The surface that this nanobody covered on the ribonuclease P protein component of a Clostridiales bacterium consisted of exposed β-strands bordered by helices and loops. It combined valines, a leucine and a tyrosine with polar side chains and several lysines and arginines.

Target sequence: MRWPFLSSNPFHQTLSGGKWLDKKHRLRKNRDFQYTYKKGRSLGHPLLVIVFRKTRRPETRVGFSINRKFGKAVERNRIKRQLRAITGSRIRQIKQGFDIIFVVRRKAKEASYQDLDIAVYHLLKRGRLLGGREE

Starting nanobody sequence: DVQLVESGGGLVQPGGSLRLSCAASGFTSWVLVSGWFRQAPGKEREFIGTIEGTTGEPWYAVSEKGRFTISRDNSKNTLYLQMNSLRPEDTAVYYCARVTYDPGWGVHDYWGQGTLVTVSS

This is the structural model for those sequences.
């Protein structure tokens, strides 16, 4: 299996061995990120910030934002890959018709995969972005 | 020259109240969230809550029944933490934090230097 490079393009490759975020569910264009930041709602968590807005599209699209000062490219790519796997495994639980950005905070550098997964779930729940009934 | 500066800490008796301020200066970026954390001696930094940059909607991690209230004054670029019914276990250094977006440089996570709150007889 080929391990594609995480490039300067925000478009993400499919990873083997786990869930991944299907292409139709990826937020890719810089213009769409900027619009979401300006028009969306933001909710904070110690590890992440979620920014989201309702759209007219049928599918929810998810993007990730990591500051270059977060760490080395290897570290940034690792956490982005983890978040793509987490959101990919949860995409069927997420309400459709939204653009969503997960902004990675500095404290996430010390976080485990499980910590990130819990943070994602918590933010989705707080934003009322989970599909179906919530208990 | 961006800065977050907390103030309003000090010594207060149990049951008392204190209002912390976080003055922001030098920011030209879009504010996504602002929030408060605290760190008691020998403990990990604890999340208190946030306020959304756009709507000003607050959210609290601490399950106190209105003991802590987060608010802001955009005209003064200042974030507040109102603390009521203070207890000795609220003794900590209190930090404000801010996450911003800049189209050219992306997102940034800023922290203040902290202000000490001591709750003691």
């Amino acid at each position: 299996m080929r391990w594609p490079f995480l490039s300067s393009n925000p478009f993400h490759q499919t990873l083997s061995g786990g869930k991944w975020l299907d292409k139709k569910h990826r937020l890719r264009k810089n213009r769409d990120f900027q619009y979401t930041y300006k028009k969306g709602r933001s909710l904070g968590h110690p590890l992440l910030v979620i920014v989201f807005r309702k759209t007219r599209r049928p599918e929810t699209r998810v993007g990730f934002s990591i500051n270059r000062k977060f760490g080395k490219a290897v570290e940034r790519n690792r956490i982005k890959r983890q978040l793509r796997a987490i959101t990919g495994s949860r995409i069927r639980q997420i309400k459709q018709g939204f653009d969503i950005i997960f902004v990675v905070r500095r404290k996430a550098k010390e976080a485990s995969y499980q910590d990130l997964d819990i943070a994602v779930y918590h933010l989705l729940k707080r934003g009322r972005l989970l599909g179906g009934r919530e208990e | 020259d961006v800065q977050l500066v907390e103030s309003g800490g000090g010594l207060v008796q149990p049951g008392g109240s204190l209002r912390l301020s976080c003055a922001a200066s030098g920011f030209t970026s879009w504010v996504l969230v602002s929030g408060w954390f605290r760190q008691a001696p020998g403990k990990e930094r604890e999340f208190i809550g946030t306020i959304e940059g756009t709507t000003g909607e607050p959210w609290y991690a601490v399950s106190e029944k209105g003991r802590f209230t987060i608010s802001r004054d955009n005209s003064k670029n200042t974030l507040y933490l109102q603390m009521n019914s203070l207890r000795p276990e609220d003794t900590a250094v209190y930090y404000c934090a801010r996450v911003t977006y800049d189209p050219g440089w992306g997102v940034h996570d800023y922290w203040g230097q902290g202000t000490l709150v001591t709750v003691s007889s």

All structures and all effects on binding described here came from computational prediction, and none was measured in a laboratory. Each trial altered the incumbent, meaning the best design up to that point, and was compared with it. Residues were numbered sequentially along each chain, without an antibody numbering scheme.

## Trial 1: Leu32Val

Leu32, in the binder's CDR1, rested against the target's Tyr37 and Val51. The Leu32Val variant was compared with the starting design, and its predicted binding was judged worse. It could not be placed reliably on the target, but the shorter valine probably fell short of those two side chains.

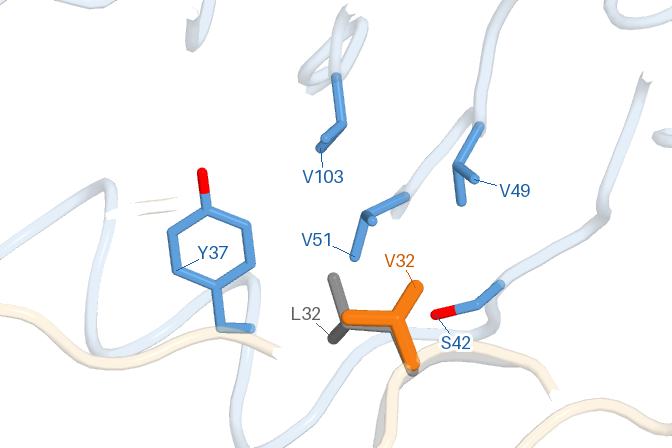
Leu32Val is overlaid on the earlier pose, with the old side chain gray, the new one orange and target residues, including Tyr37 and Val51, blue. Dashes in these pictures mark polar contacts in a single prediction; the text goes by what most predictions agree on, which may be fewer bonds.

## Trial 2: Tyr101Glu

Tyr101 in CDR3 lay against the target's helical residues Gln34 and Tyr37. Owing to Tyr101Glu, the modelled complex weakened. No dependable pose emerged, though a flexible, charged glutamate was plausibly a poor substitute for a broad aromatic ring.

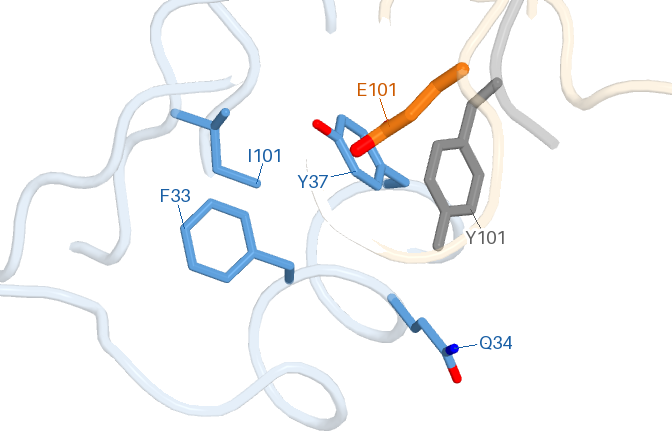
Tyr101Glu is overlaid on the earlier pose beside target Gln34 and Tyr37.

## Trial 3: Thr54Arg

Thr54 in CDR2 only grazed the target's loop residue Gly40. In predicted binding, the Thr54Arg variant far outperformed the incumbent and took its place. Arg54 lay along the target's Lys39 and hydrogen-bonded to the backbone of Gly40. Its length and hydrogen-bond donors apparently outweighed any cost of bringing a positive charge to a basic surface.

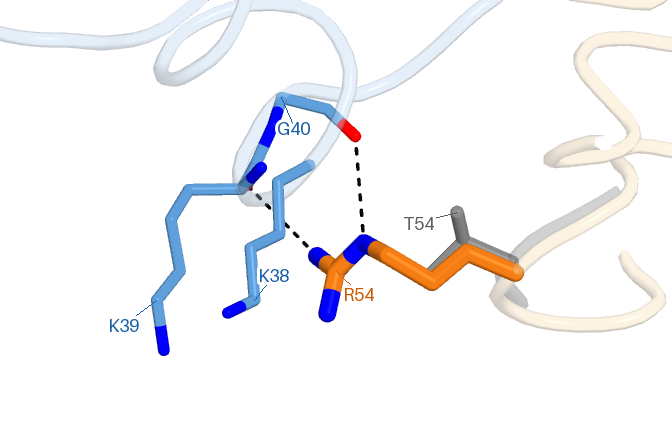
Thr54Arg is shown with target Lys38, Lys39 and Gly40.

## Trial 4: Glu52Tyr, Glu57Gln and Trp59Asp

Three CDR2 replacements came together: Glu52Tyr, Glu57Gln and Trp59Asp. Both glutamates had formed salt bridges with the target's Arg41, Glu52 had also hydrogen-bonded to the backbone of its Ser42, and Trp59 had leaned on its Arg126.

Set against the incumbent, the variant was predicted to bind far worse. Its placement was uncertain. Losing both salt bridges and a large ring was a likely cause, but no single replacement could be blamed.

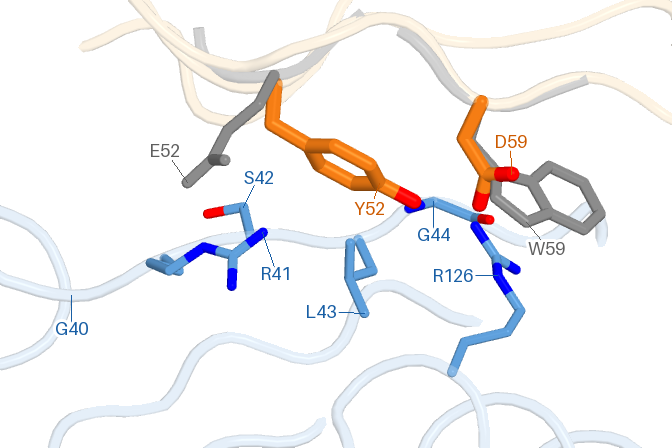
Glu52Tyr and Trp59Asp are overlaid on the earlier pose near target Arg41, Ser42 and Arg126.

## Trial 5: Val33Tyr

Val33 in CDR1 sat on the target's strand residues Ser42, Leu43, Gly44 and Val49. With Val33Tyr, the modelled complex weakened greatly. The prediction gave no trustworthy arrangement, and the likeliest reading was that tyrosine was too bulky for a position so close to the sheet.

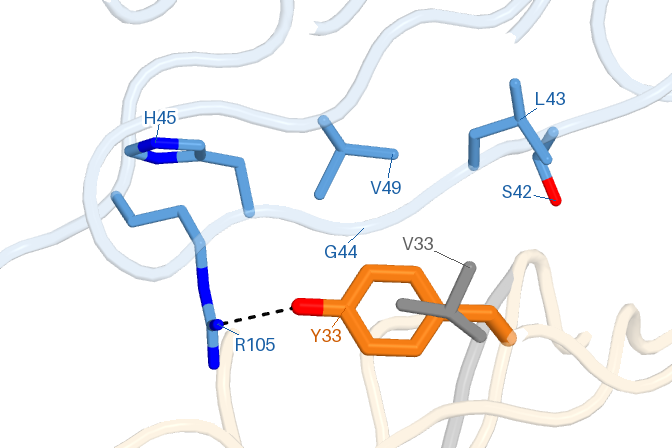
Val33Tyr is shown with target Ser42, Leu43, Gly44 and Val49.

## Trial 6: Tyr101Glu alongside Arg54

Tyr101Glu was tried again, now in the incumbent carrying Arg54, where Tyr101 still touched the target's Gln34 and Tyr37. The variant's computed binding fell far below the incumbent's. Again it had no reliable pose, which suggested that the added CDR2 contacts could not compensate for the missing ring.

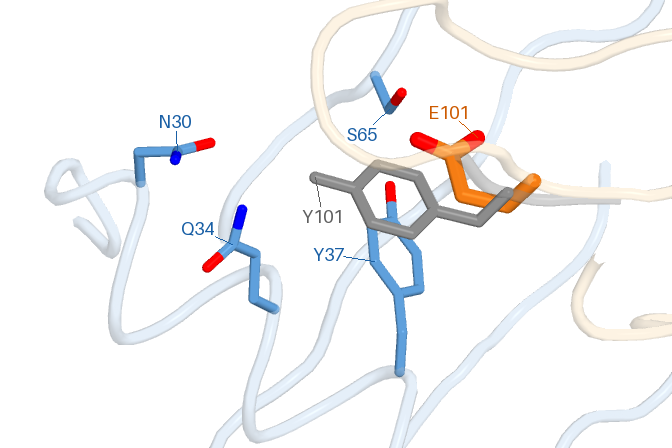
Tyr101Glu is shown near target Gln34 and Tyr37.

## Trial 7: Val33Thr

Val33Thr exchanged a methyl for a hydroxyl on the side chain facing the target's Ser42, Leu43, Gly44 and Val49. Predicted binding was judged about equivalent, and the incumbent kept its valine. Thr33 retained the contacts with Ser42 and Leu43 only. Taken with the tyrosine result, this implied that compact shape mattered more here than strict hydrophobicity.

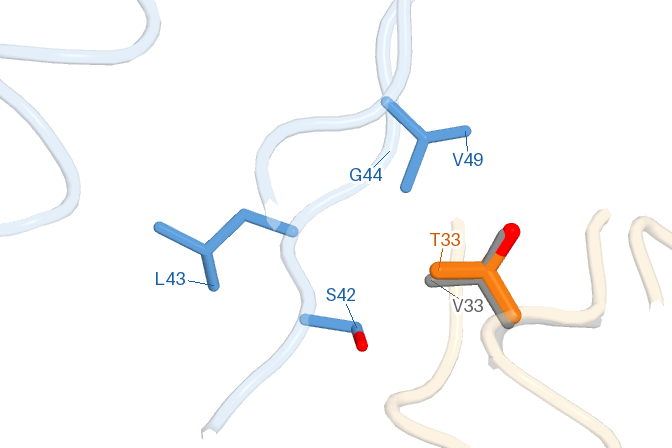
Val33Thr is shown with target Ser42, Leu43, Gly44 and Val49.

## Trial 8: Val107Tyr

Val107 in CDR3 touched the target's Tyr37, Ser65, Asn67 and Val103, and its backbone hydrogen-bonded to Asn67. Owing to Val107Tyr, the modelled complex strengthened, and the replacement was carried forward. Tyr107 gave up Tyr37 but reached the target's Ile66 and Val104, adding hydrogen bonds to the backbones of Asn67 and Val104. A ring tipped with a hydroxyl seemed to suit this mix of nonpolar surface and exposed backbone.

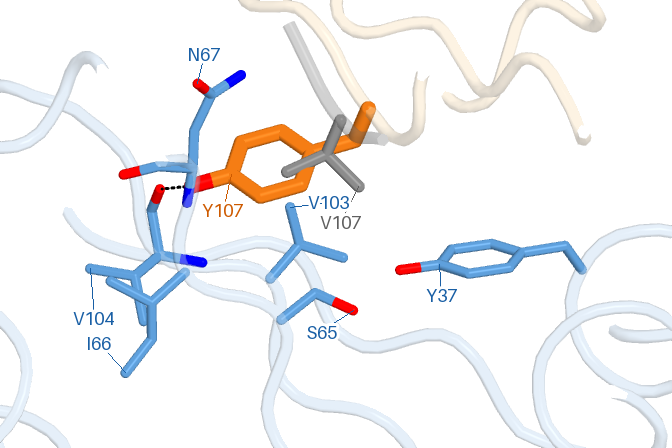
Val107Tyr is shown with target Ser65, Ile66, Asn67, Val103 and Val104.

## Trial 9: Asp109Glu

Asp109 in CDR3 formed a salt bridge with the target's Arg105. The Asp109Glu variant outperformed the incumbent in predicted binding and succeeded it. Glu109 kept the bridge, lay against Arg105 and hydrogen-bonded to the backbone of the target's Arg106. The extra methylene probably let the same charge reach its partners more comfortably.

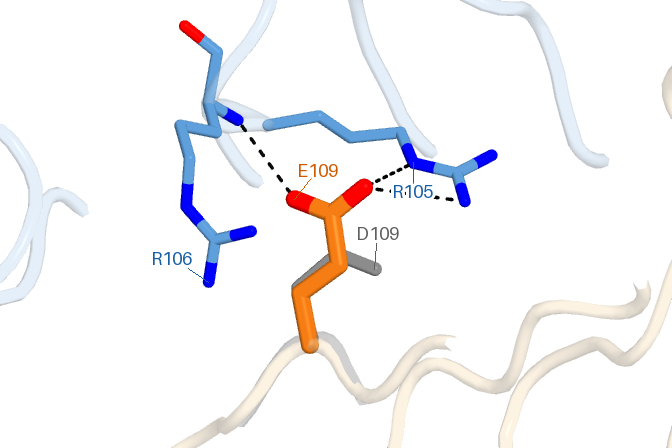
Asp109Glu is shown with target Arg105 and Arg106.

## Trial 10: Tyr101Asp

Tyr101Asp put a short acid in place of the CDR3 ring, which in this incumbent rested on the target's Tyr37. The variant's predicted binding was judged far worse, and its pose was unresolved. As with glutamate, the cause could have been lost aromatic packing, an unwelcome charge, or both.

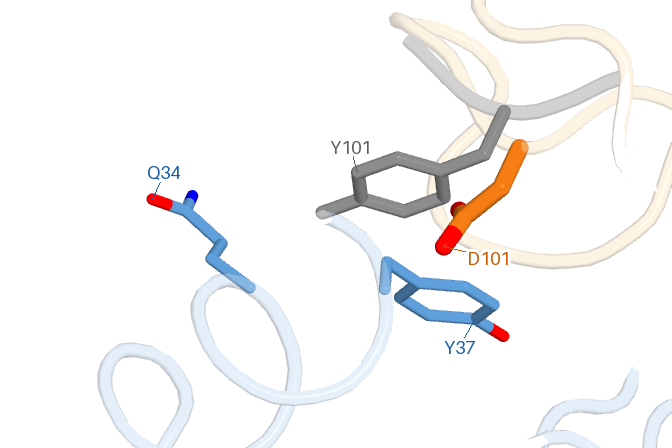
Tyr101Asp is overlaid on the earlier pose beside target Gln34 and Tyr37.

## Trial 11: Pro103Gln

The binder's Pro103, in CDR3, hydrogen-bonded through its backbone to the target's Gln34. With Pro103Gln, the computed complex weakened. The glutamine touched Gln34, but the hydrogen bond was gone. Proline's rigidity may have held the loop in the shape that this bond required.

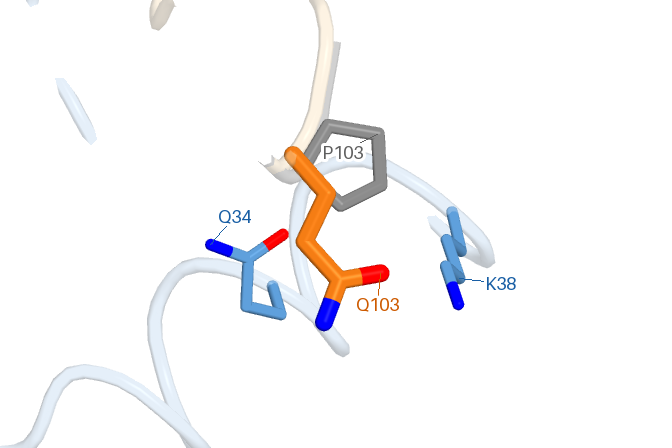
Pro103Gln is shown with target Gln34 and Lys38.

## Trial 12: Tyr107Glu

The binder's Tyr107 covered the target's Ser65, Ile66, Asn67, Val103 and Val104 and hydrogen-bonded to the backbone there. The Tyr107Glu variant was predicted to underperform the incumbent by a wide margin. Its contacts could not be established, but burying a carboxylate among uncharged residues would presumably have been costly.

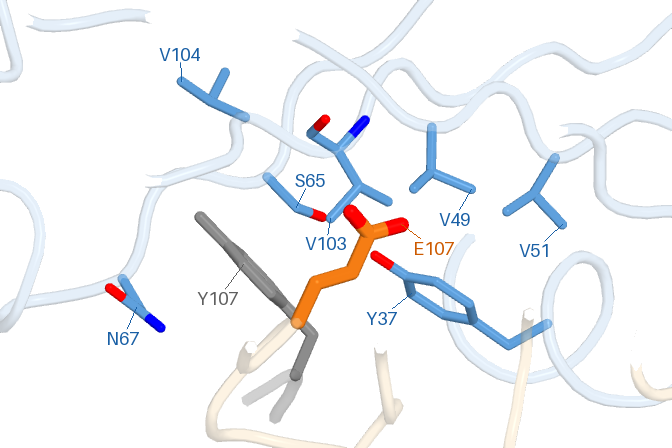
Tyr107Glu is overlaid on the earlier pose near target Ser65, Asn67, Val103 and Val104.

## Trial 13: Val99Glu

Val99 in CDR3 made a nonpolar contact with the target's Val49. When Val99Glu was weighed against the incumbent, its predicted binding was far worse.

Glu99 still touched Val49 and even gained a salt bridge with the target's Arg105. Elsewhere, however, the binder lost the packing of Phe37 against target Pro46, that of Glu109 against Arg105, and the hydrogen bond from Tyr107 to the backbone of target Ser65. The new charge pair apparently disturbed more than it contributed.

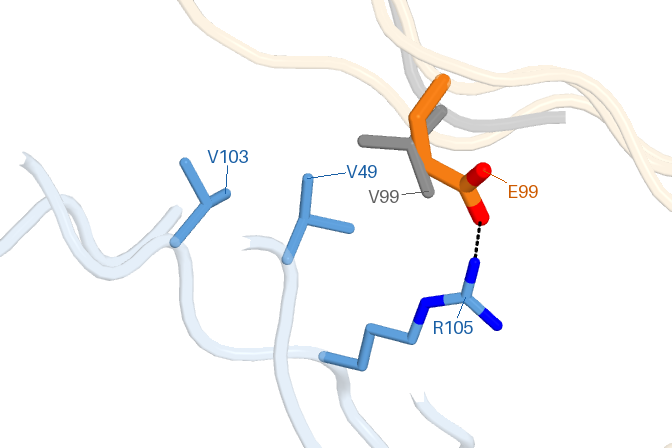
Val99Glu is shown with target Val49, Val103 and Arg105.

## Trial 14: Trp30Ile, Tyr107Val and His108Glu

This trial combined Trp30Ile in CDR1 with Tyr107Val and His108Glu in CDR3. Trp30 had lain against the target's Tyr37 and Lys38, Tyr107 had covered the patch around its Asn67 and Val103, and His108 had lacked a consistent partner. Owing to the three replacements together, the modelled complex strengthened, and the variant became the incumbent.

Ile30 kept the Lys38 contact, Val107 regained Tyr37 while losing tyrosine's extra hydrogen bonds, and Glu108 hydrogen-bonded to Asn67. The binder's Leu32 and Glu109 also gained packing against target Val51 and Arg106, respectively. The loops may have settled better as a whole, so the result did not show that valine alone surpassed tyrosine.

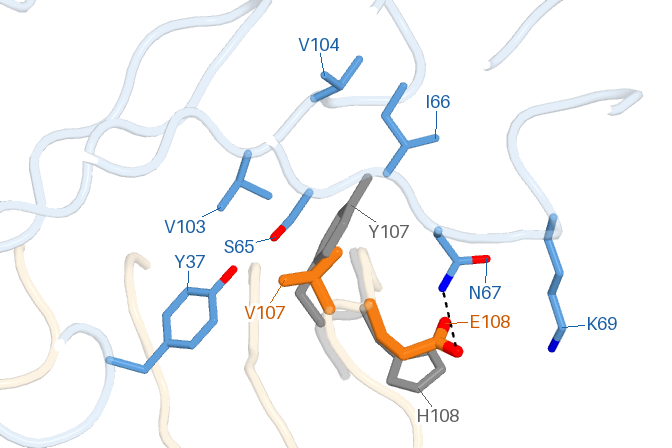
Tyr107Val and His108Glu are shown with target Tyr37, Ser65, Asn67 and Val103.

## Trial 15: Glu52Gln

Glu52 in CDR2 lay against the target's Arg41 and Ser42, with a salt bridge to the first and a hydrogen bond to the backbone of the second. The Glu52Gln variant trailed the incumbent in predicted binding. Gln52 merely touched Ser42, and the binder's Val33 and Glu109 lost their packing against target Gly44 and Arg106, respectively. Because glutamine is nearly the size of glutamate, the missing charge was the probable cause.

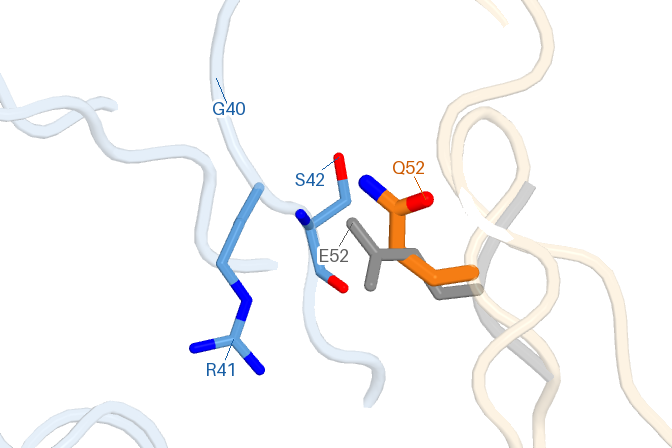
Glu52Gln is shown with target Gly40, Arg41 and Ser42.

## Trial 16: Ile30Arg

Ile30 in CDR1 leaned on the target's Lys38. The Ile30Arg variant was compared with the incumbent, and its predicted binding was judged worse. Arg30 kept that contact and added a hydrogen bond to the backbone of target Tyr37, so the contacts did not explain the result. Repulsion from nearby lysines was one possibility.

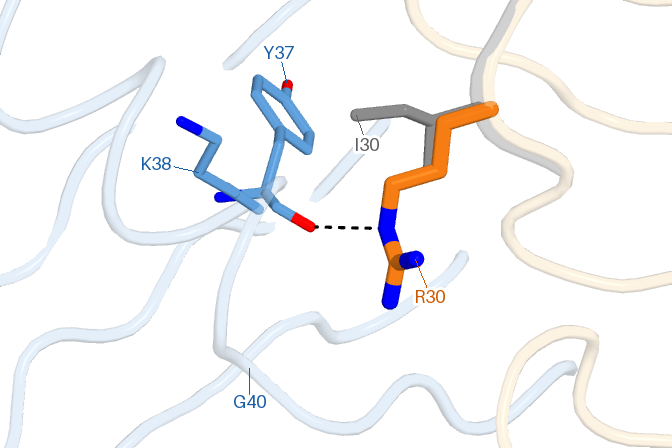
Ile30Arg is shown with target Tyr37, Lys38 and Gly40.

## The best design and what the predictions favored

The best design was the variant from trial 14, which was predicted to bind far better than the start, with a confidently modelled interface. It carried Trp30Ile, Thr54Arg, His108Glu and Asp109Glu, while position 107 had returned to valine.

Final nanobody sequence: DVQLVESGGGLVQPGGSLRLSCAASGFTSIVLVSGWFRQAPGKEREFIGTIEGRTGEPWYAVSEKGRFTISRDNSKNTLYLQMNSLRPEDTAVYYCARVTYDPGWGVEEYWGQGTLVTVSS

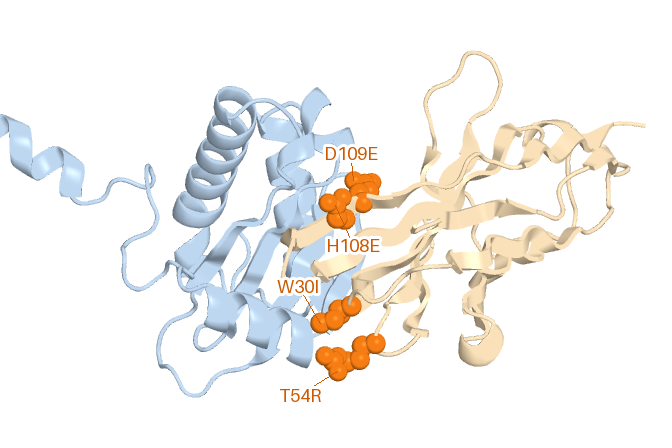
The whole final complex is shown with the target pale blue, the binder pale orange and the side chains that differ from the start as orange spheres.

Over the target's Tyr37 and strand valines, the predictions favored uncharged binder side chains of fitting size: leucine at 32, valine or threonine at 33, valine at 99, tyrosine at 101, and tyrosine or valine at 107. Proline was preferred to glutamine at binder position 103.

Around that core, they favored Glu52 paired with the target's Arg41, Glu109 paired with its Arg105, and Arg54 reaching the backbone of its Gly40. Support for the binder's Glu57, Trp59 and Glu108, and for isoleucine over tryptophan at 30, came only from combined replacements.

The predictions disfavored a shorter side chain at 32, a bulky one at 33, a neutral one at 52 and arginine at 30. Although the target was rich in positive charge, they also disfavored acids at 99, 101 and 107, where a carboxylate displaced close, uncharged packing.